# Designing a minibinder against a Streptomyces DinB family protein

The target is a DinB family protein from Streptomyces, or possibly one domain of it.

Target sequence: MADDRASLTSFLDYQRATLAMKCQGLTGEQLKQKAIPTSGLTLLGLIRHAASIERSWFRFALGAEDVRSLWPGEVDGTSAEFHVEDADVDEAFGVWREECVRARAVASSFASLDDTVNCGGVTISLRYVLTHMIEEYARHNGHADLLREAIDGAVGE

The starting design is a 74-residue minibinder: RLLVDLSNIEPFVERFRKALEKNGSSEDAFRAFLERIKSEAEAEGKSVEAAQLFHLIDRWQKSGGDPNFRFRLV

This is the structural model for those sequences.
């Protein structure tokens, strides 16, 4: 029977891999396509968002690193990470992969899921962050499923 | 669920000080923003969750610390 840490870590890695798989085999134009007419979401925007939340929760909160925002700014009331018209595709994936590497390193520095840090008066555990990140990815992987299907008809998990 | 106590905001200002500098954001503007969140939560009878707070702070910083930054509490 896998312990809780192995289970949470494996499921988070599964979610990371799922997002990457939904982006495979597409052109840069397709990755930047707002494929669902009622939404501004794009697959590349989801990758950039994933990089941002990896950095925020693992490096800034758990790791206590004073890092700068990856894509600073807002356009029309939404974070710049979702405005991908002029984004460099290879940069977005490279940054995301690097943030995941850094996030795993931070997580591995904790002896227990229940070890905590205090961030600005909020006591945060590794367990909370792993659980929250799984939630974030699962929700956005659902968005990615629909985006991919709309782009080229690919279905599946 | 991880609820945030904003009755004393200075620990947040201290924790975010270096990140604010790196993003070019004002500490006084950040204090004002946290007070707005606190006031709106009190007015609506809502609690503030940790994930929500950090999301709002990130968006606020990306706006350049806009004093008219719009947000909703959930």
């Amino acid at each position: 029977m896998a312990d809780d840490r192995a289970s949470l870590t494996s499921f988070l890695d599964y979610q990371r891999a799922t997002l990457a798989m939904k982006c495979q085999g597409l052109t840069g134009e397709q990755l930047k396509q707002k494929a669902i007419p009622t939404s501004g979401l794009t697959l590349l925007g989801l990758i950039r968002h994933a990089a941002s939340i990896e950095r925020s929760w693992f490096r800034f909160a758990l790791g206590a690193e004073d890092v700068r925002s990856l894509w600073p700014g807002e356009v029309d009331g939404t974070s710049a990470e979702f405005h991908v018209e002029d984004a460099d595709v290879d940069e977005a994936f490279g940054v995301w992969r690097e943030e995941c590497v850094r996030a795993r390193a931070v997580a591995s520095s904790f002896a227990s899921l229940d070890d905590t840090v205090n961030c600005g008066g909020v006591t945060i555990s590794l367990r909370y962050v792993l659980t929250h990140m799984i939630e974030e990815y699962a929700r956005h992987n659902g968005h990615a499923d629909l985006l991919r299907e709309a782009i080229d008809g690919a279905v599946g998990e | 669920r991880l609820l945030v106590d904003l009755s004393n905001i200075e620990p947040f200002v201290e924790r975010f000080r270096k990140a604010l500098e790196k993003n070019g954001s004002s500490e006084d503007a950040f204090r004002a923003f946290l007070e707005r969140i606190k006031s709106e939560a009190e007015a609506e009878g809502k609690s503030v969750e940790a994930a929500q707070l950090f999301h709002l702070i990130d968006r606020w910083q990306k706006s350049g610390g806009d004093p008219n930054f719009r947000f909703r509490l959930v």

The site on the target combines helical aromatics (Trp57, Phe60, Tyr128), a strand region around Cys119, Val122 and Ile124, and a long, largely polar loop that includes Asp66, Arg68 and Ser69. The binder meets it with an N-terminal loop and helices 1 and 3.

All structures and binding outcomes here are computed predictions, not measurements. Each candidate is made from the current lead, the best design so far, and compared with it. Substitutions always refer to binder residues.

## 1. Lys18→Arg

Lys18→Arg gives a large predicted loss. The lysine in helix 1 rests against target Asp66, whereas the arginine variant has no reliable modeled pose. The charge is conserved, and the contacts do not explain the drop. The starting design remains the current lead.

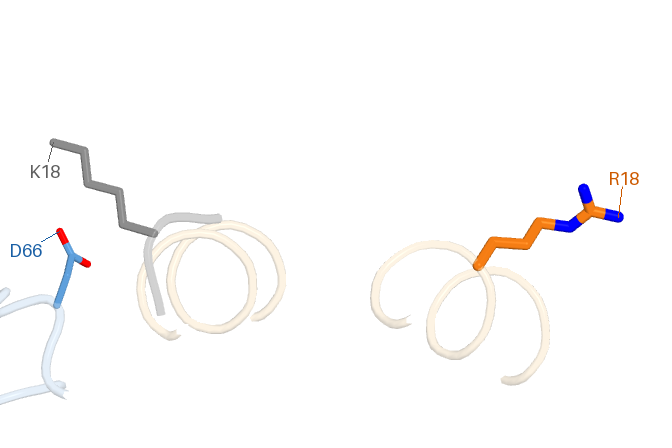
Lys18→Arg is overlaid on the earlier pose beside target Asp66, with the old side chain gray, the new one orange and target residues blue. Here and below, any dashes link polar atoms that lie close in one sampled model; the discussion ignores those that don't recur across predictions.

## 2. Ala51→Pro

With Ala51→Pro, computed binding goes up. The alanine in helix 3 touches target Trp57, and proline reaches both Trp57 and His132. Elsewhere, binder Asp58 and Gln61 gain hydrogen bonds to target Ser69, and binder Asn23 settles against target Arg68. Proline's nonpolar ring probably suits the aromatic neighbors, and its rigidity may help seat the helix. This candidate becomes the current lead.

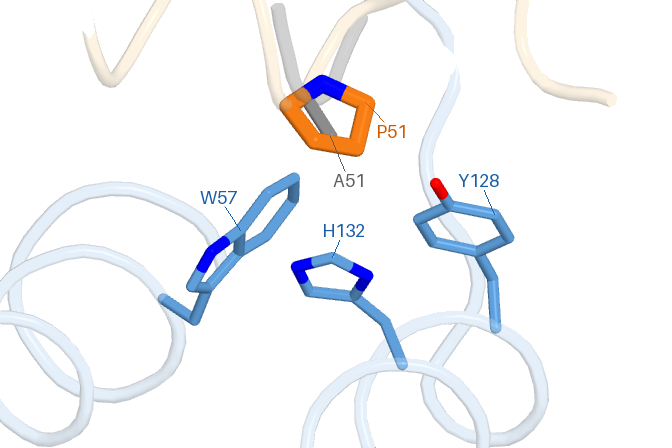
Ala51→Pro is shown with target Trp57, Tyr128 and His132.

## 3. Leu2→Tyr + Val4→Phe + Phe12→Tyr + Phe54→Met

Predicted affinity falls sharply with Leu2→Tyr + Val4→Phe + Phe12→Tyr + Phe54→Met. In the N-terminal loop, Leu2 lies against target Val122, Ile124 and Tyr128, and Val4 against Val122. Their aromatic replacements only graze the surface. In helix 1, Tyr12 keeps target Gly120 but loses Val122. In helix 3, Met54 trades target Trp57, Cys119 and Ile124 for Phe60.

The binder shifts, and its Asn23 loses hold of target Arg68 and Ser69. The hydrophobic fit appears disrupted, though no single substitution can be blamed.

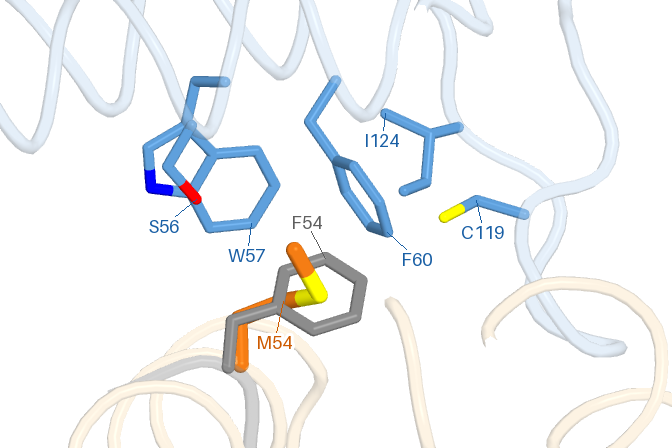
Phe54→Met is shown with target Ser56, Trp57, Phe60, Cys119 and Ile124.

## 4. Phe54→Val

Phe54→Val alone makes the binder much less likely to bind, by the model. The phenylalanine spans target Trp57, Cys119 and Ile124, and with valine no dependable pose emerges. A short, branched side chain probably cannot bridge the target's helix and strand as the ring does.

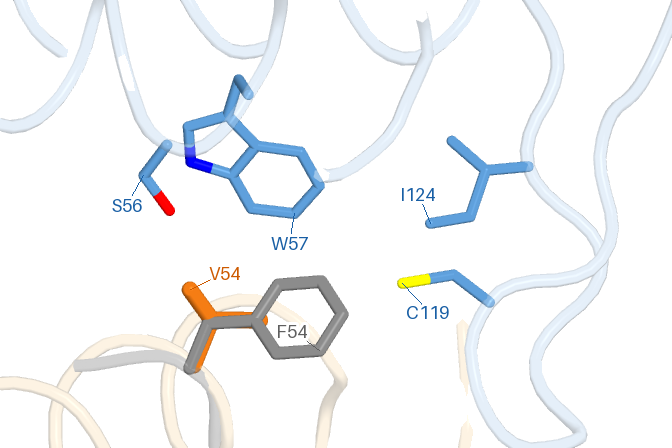
Phe54→Val is overlaid on the earlier pose among target Ser56, Trp57, Cys119 and Ile124.

## 5. Asn23→Gly

Computed binding goes down with Asn23→Gly. This helix 1 asparagine leans on target Arg68 and hydrogen-bonds to Ser69, including its backbone. Glycine merely brushes Arg68. Binder Lys22 also loses its packing against target Asp66, and binder Gln61 its bond to Ser69, although binder Arg15 gains one to the backbone of target Glu65. The amide likely helps fasten the helix to the target's loop.

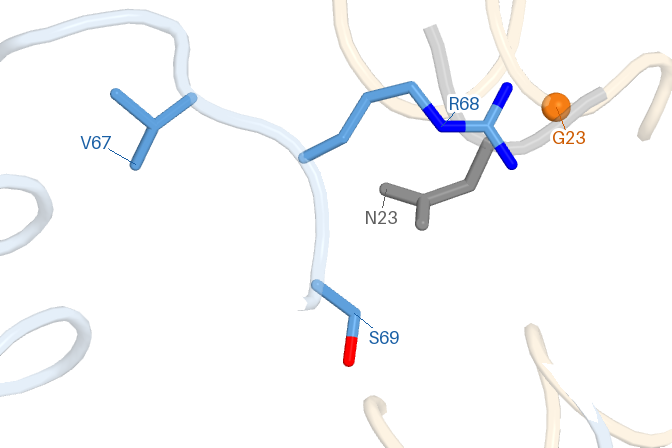
Asn23→Gly is shown with target Val67, Arg68 and Ser69.

## 6. Val4→Ile + Pro11→Gln + Arg15→Ser + Lys62→Tyr

Val4→Ile + Pro11→Gln + Arg15→Ser + Lys62→Tyr brings a large predicted loss, and the model cannot place the binder with confidence. In the current lead, Val4 touches target Val122 and Pro11 touches Gly120. Arg15, in helix 1, lies across target Phe60, Ala64, Cys119 and Gly120, bonds to the Phe60 backbone and forms a salt bridge with Asp66. Lys62, in helix 3, pairs with target Glu81 and bonds to the Leu70 backbone. Removing both positive charges is a plausible cause, but neither change is isolated.

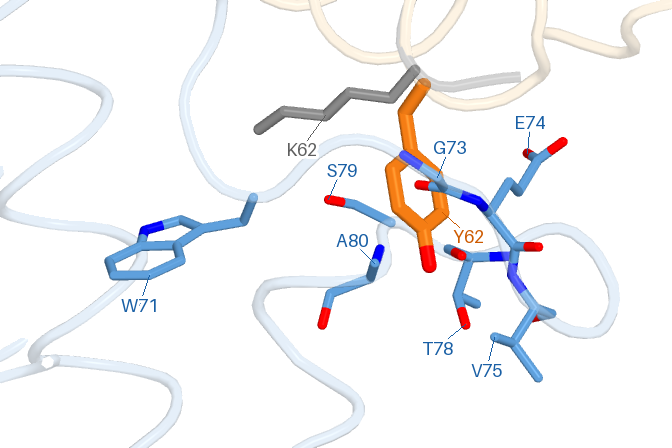
Lys62→Tyr is overlaid on the earlier pose near target Trp71, Gly73, Glu74 and Ser79.

## 7. Arg15→His + Asn23→Gln + Asp58→Glu + Arg59→Lys

For Arg15→His + Asn23→Gln + Asp58→Glu + Arg59→Lys, predicted affinity falls steeply. No trustworthy pose remains. Histidine lacks arginine's reach and dependable charge for pairing with target Asp66. Gln23 and Glu58 lengthen side chains that bond to target Ser69, and Asp58 already sits near the like charge of target Glu81. Arg59, in helix 3, only skims target Gly77. These polar contacts may need exact lengths, though the effects cannot be separated.

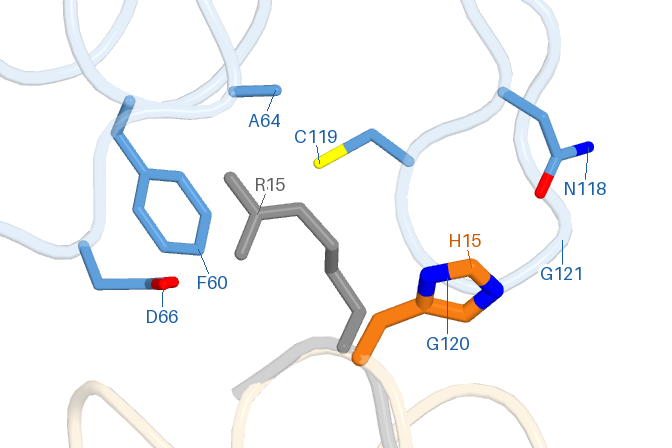
Arg15→His is overlaid on the earlier pose near target Phe60, Ala64, Asp66 and Cys119.

## 8. Lys18→Arg

Lys18→Arg, now in the presence of Pro51, leaves computed binding about the same. Arginine keeps lysine's packing against target Asp66 and adds a salt bridge, to no clear benefit. The contrast with candidate 1 suggests that the outcome depends on the rest of the binder, or on uncertainty in the prediction. Lys18 stays.

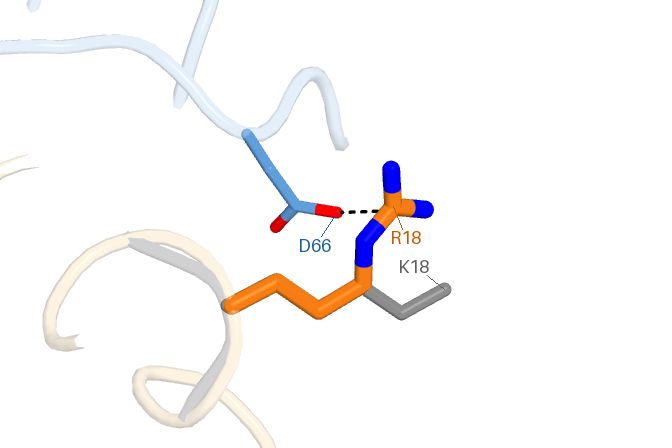
Lys18→Arg is shown beside target Asp66.

## 9. Phe16→Tyr

Predicted affinity holds roughly steady with Phe16→Tyr. Either ring in helix 1 rests on target Phe60, so the hydroxyl seems tolerated but unnecessary. Binder Arg15 gains a bond to the target Glu65 backbone and binder Lys62 touches target Ser69, without evident advantage. The current lead keeps Phe16.

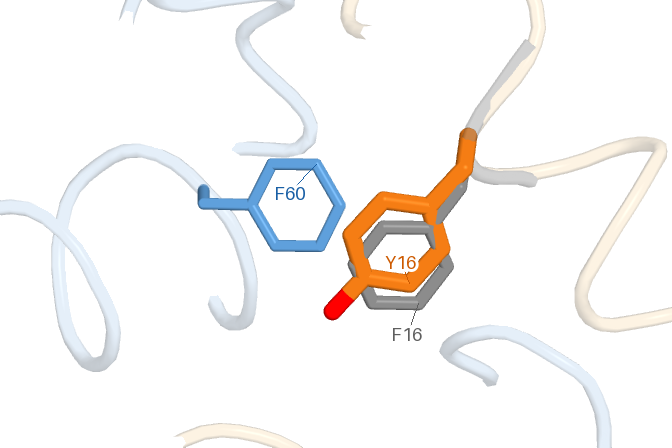
Phe16→Tyr is shown beside target Phe60.

## 10. Arg15→Leu + Asn23→Ala + Ala50→Val + Asp58→Gln

With Arg15→Leu + Asn23→Ala + Ala50→Val + Asp58→Gln, the design is far less likely to bind, by the model. Its placement becomes uncertain. Leucine cannot supply Arg15's salt bridge to target Asp66, and alanine lacks the amide that Asn23 offers target Ser69. Gln58 alters another partner of Ser69, while Val50 adds bulk where helix 3 lightly touches target Trp57 and Val122. Lost polar anchoring may be responsible, but any of these changes could contribute.

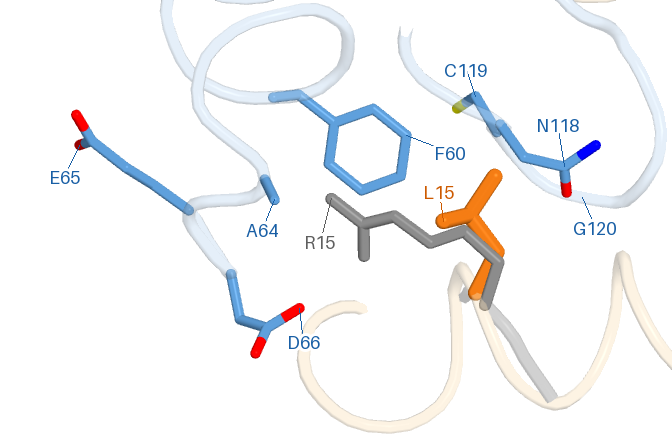
Arg15→Leu is overlaid on the earlier pose near target Phe60, Ala64, Glu65 and Asp66.

## 11. Phe16→Tyr + Lys22→Glu + Ala50→Glu + Gln61→Ser

Computed binding goes far down with Phe16→Tyr + Lys22→Glu + Ala50→Glu + Gln61→Ser, leaving no convincing pose. Lys22, in helix 1, lies against target Asp66 and Arg68 and bonds to the Asp66 backbone, so glutamate there may be repelled by the aspartate. Glu50 brings charge toward target Trp57 and Val122, and Ser61 may be too short to reach target Ser69. Tyr16 is neutral alone, which points suspicion at the other substitutions.

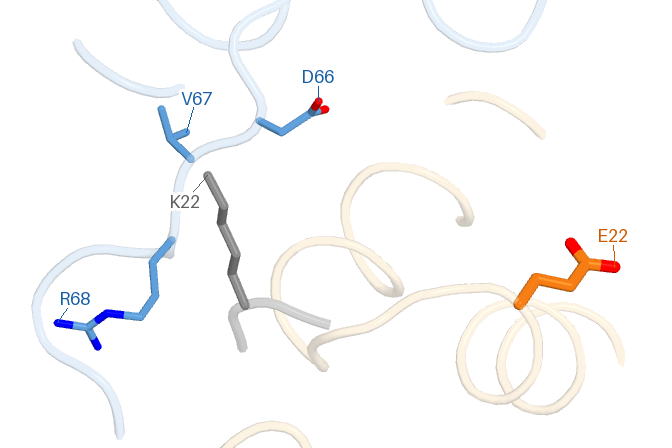
Lys22→Glu is overlaid on the earlier pose beside target Asp66, Val67 and Arg68.

## 12. Lys18→Arg + Phe54→Leu + Arg59→Tyr + Lys62→Arg

The set Lys18→Arg + Phe54→Leu + Arg59→Tyr + Lys62→Arg produces a heavy predicted loss. The model finds no firm arrangement. Arg18 alone is tolerated in this lead. Leu54 removes the ring facing target Trp57, Cys119 and Ile124, a reasonable suspect given the valine result. However, Tyr59 near target Gly77 and the bulkier Arg62 near target Leu70 and Glu81 could also interfere.

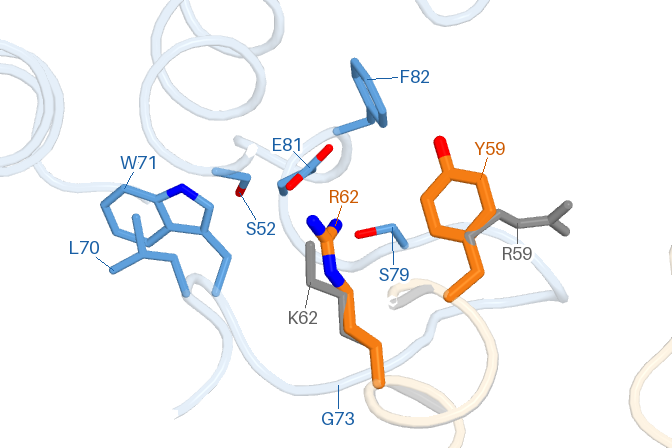
Lys62→Arg and Arg59→Tyr are overlaid on the earlier pose near target Leu70, Trp71, Ser79 and Glu81.

## 13. Pro51→Ser

Predicted affinity falls with Pro51→Ser. Serine still touches target Trp57 and His132, and both its backbone and binder Glu49 gain hydrogen bonds to target Tyr128. Yet binder Asp58 and Gln61 lose their bonds to target Ser69, which are also absent with Ala51. Proline may therefore help by positioning the rest of helix 3.

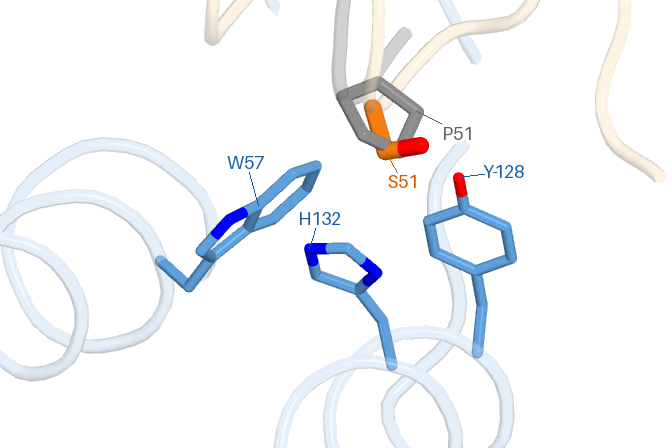
Pro51→Ser is shown with target Trp57, Tyr128 and His132.

## 14. Ala50→Glu

On its own, Ala50→Glu causes a large predicted loss. Alanine makes only glancing contact with target Trp57 and Val122, yet glutamate leaves the binder without a credible pose. A longer, charged side chain probably fits poorly against this hydrophobic surface. This substitution could be enough to explain candidate 11.

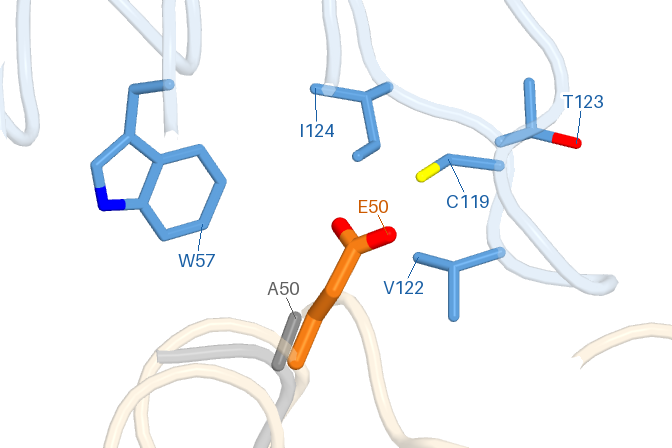
Ala50→Glu is overlaid on the earlier pose near target Trp57, Cys119, Val122 and Ile124.

## 15. Phe12→Leu + Lys22→Leu + Ser63→Thr + Asp66→Asn

Phe12→Leu + Lys22→Leu + Ser63→Thr + Asp66→Asn yields a predicted gain. Leu12 keeps target Gly120 and gives up Val122. Leu22 loses lysine's bond to the target Asp66 backbone, but lies along Asp66, Val67 and Arg68 and bonds to Arg68 through its own backbone. In helix 3, Thr63 rests against target Glu74, which serine hardly reaches. The binder's own position 66, in a loop, has no lasting target contact before or after.

Binder Arg15 adds bonds to the backbones of target Ala64 and Glu65, while binder Gln61 loses its bond to Ser69. A closer fit along the target's loop may explain the gain, but the credit belongs to the set. This candidate becomes the current lead.

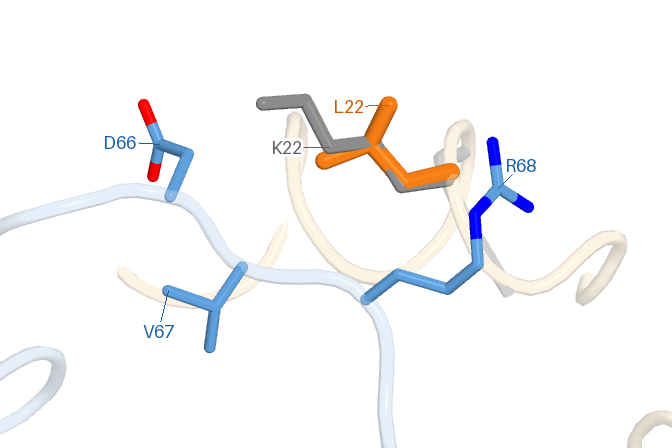
Lys22→Leu is shown with target Asp66, Val67 and Arg68.

## 16. Leu2→Phe + Leu12→Arg + Phe16→Lys + Lys62→Val

Computed binding drops sharply with Leu2→Phe + Leu12→Arg + Phe16→Lys + Lys62→Val, and no reliable pose is found. Phe2 enlarges the residue facing target Val122, Ile124 and Tyr128. Arg12 and Lys16 put charges where nonpolar side chains meet target Gly120 and Phe60. Lys62 in this lead packs against target Pro72 and Gly73, bonds to Ser79 and the Gly73 backbone, and pairs with Glu81. Valine has neither its reach nor its charge. Each change is a plausible contributor.

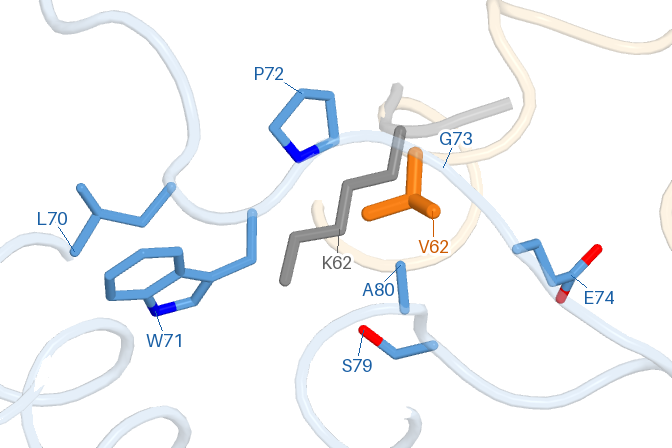
Lys62→Val is overlaid on the earlier pose near target Pro72, Gly73, Glu74 and Ser79.

## What the predictions favor

The best design is candidate 15, carrying Phe12→Leu + Lys22→Leu + Ala51→Pro + Ser63→Thr + Asp66→Asn. Its predicted binding is far better than that of the starting design, and its modeled interface is confident.

Final sequence: RLLVDLSNIEPLVERFRKALELNGSSEDAFRAFLERIKSEAEAEGKSVEAPQLFHLIDRWQKTGGNPNFRFRLV

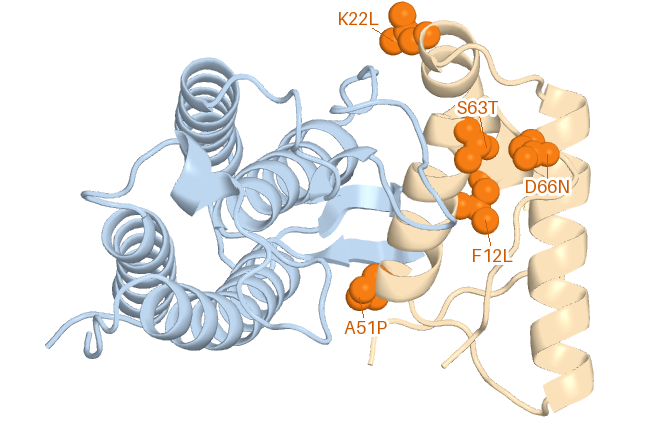
The final complex shows the target in pale blue, the binder in pale orange and side chains that differ from the start as orange spheres.

On the target's hydrophobic surface, the predictions favor binder Phe54 against Trp57 and Ile124, Pro51 against Trp57 and His132, and a small residue at position 50. Either phenylalanine or tyrosine at binder position 16 suits target Phe60. The best design also keeps Leu2 and Val4 against the strand at target Val122, and has Leu12 over Gly120.

Along the target's loop, the predictions favor binder Asn23 at Arg68 and Ser69. Binder Arg15 and Lys62 supply long, positive side chains for target Asp66 and Glu81, and binder Asp58 bonds to Ser69. Every candidate replacing Arg15, Asp58 or Lys62 shows a large predicted loss, though always alongside other substitutions. Binder Leu22 and Thr63 add packing, and are likewise supported only as part of a set.

The clearest things to avoid in the binder are valine at 54, glutamate at 50, glycine at 23, and replacing Pro51 with serine or alanine. An added hydrogen bond or salt bridge does not by itself ensure higher predicted affinity. The model appears to favor holding the hydrophobic surface and the polar loop at the same time.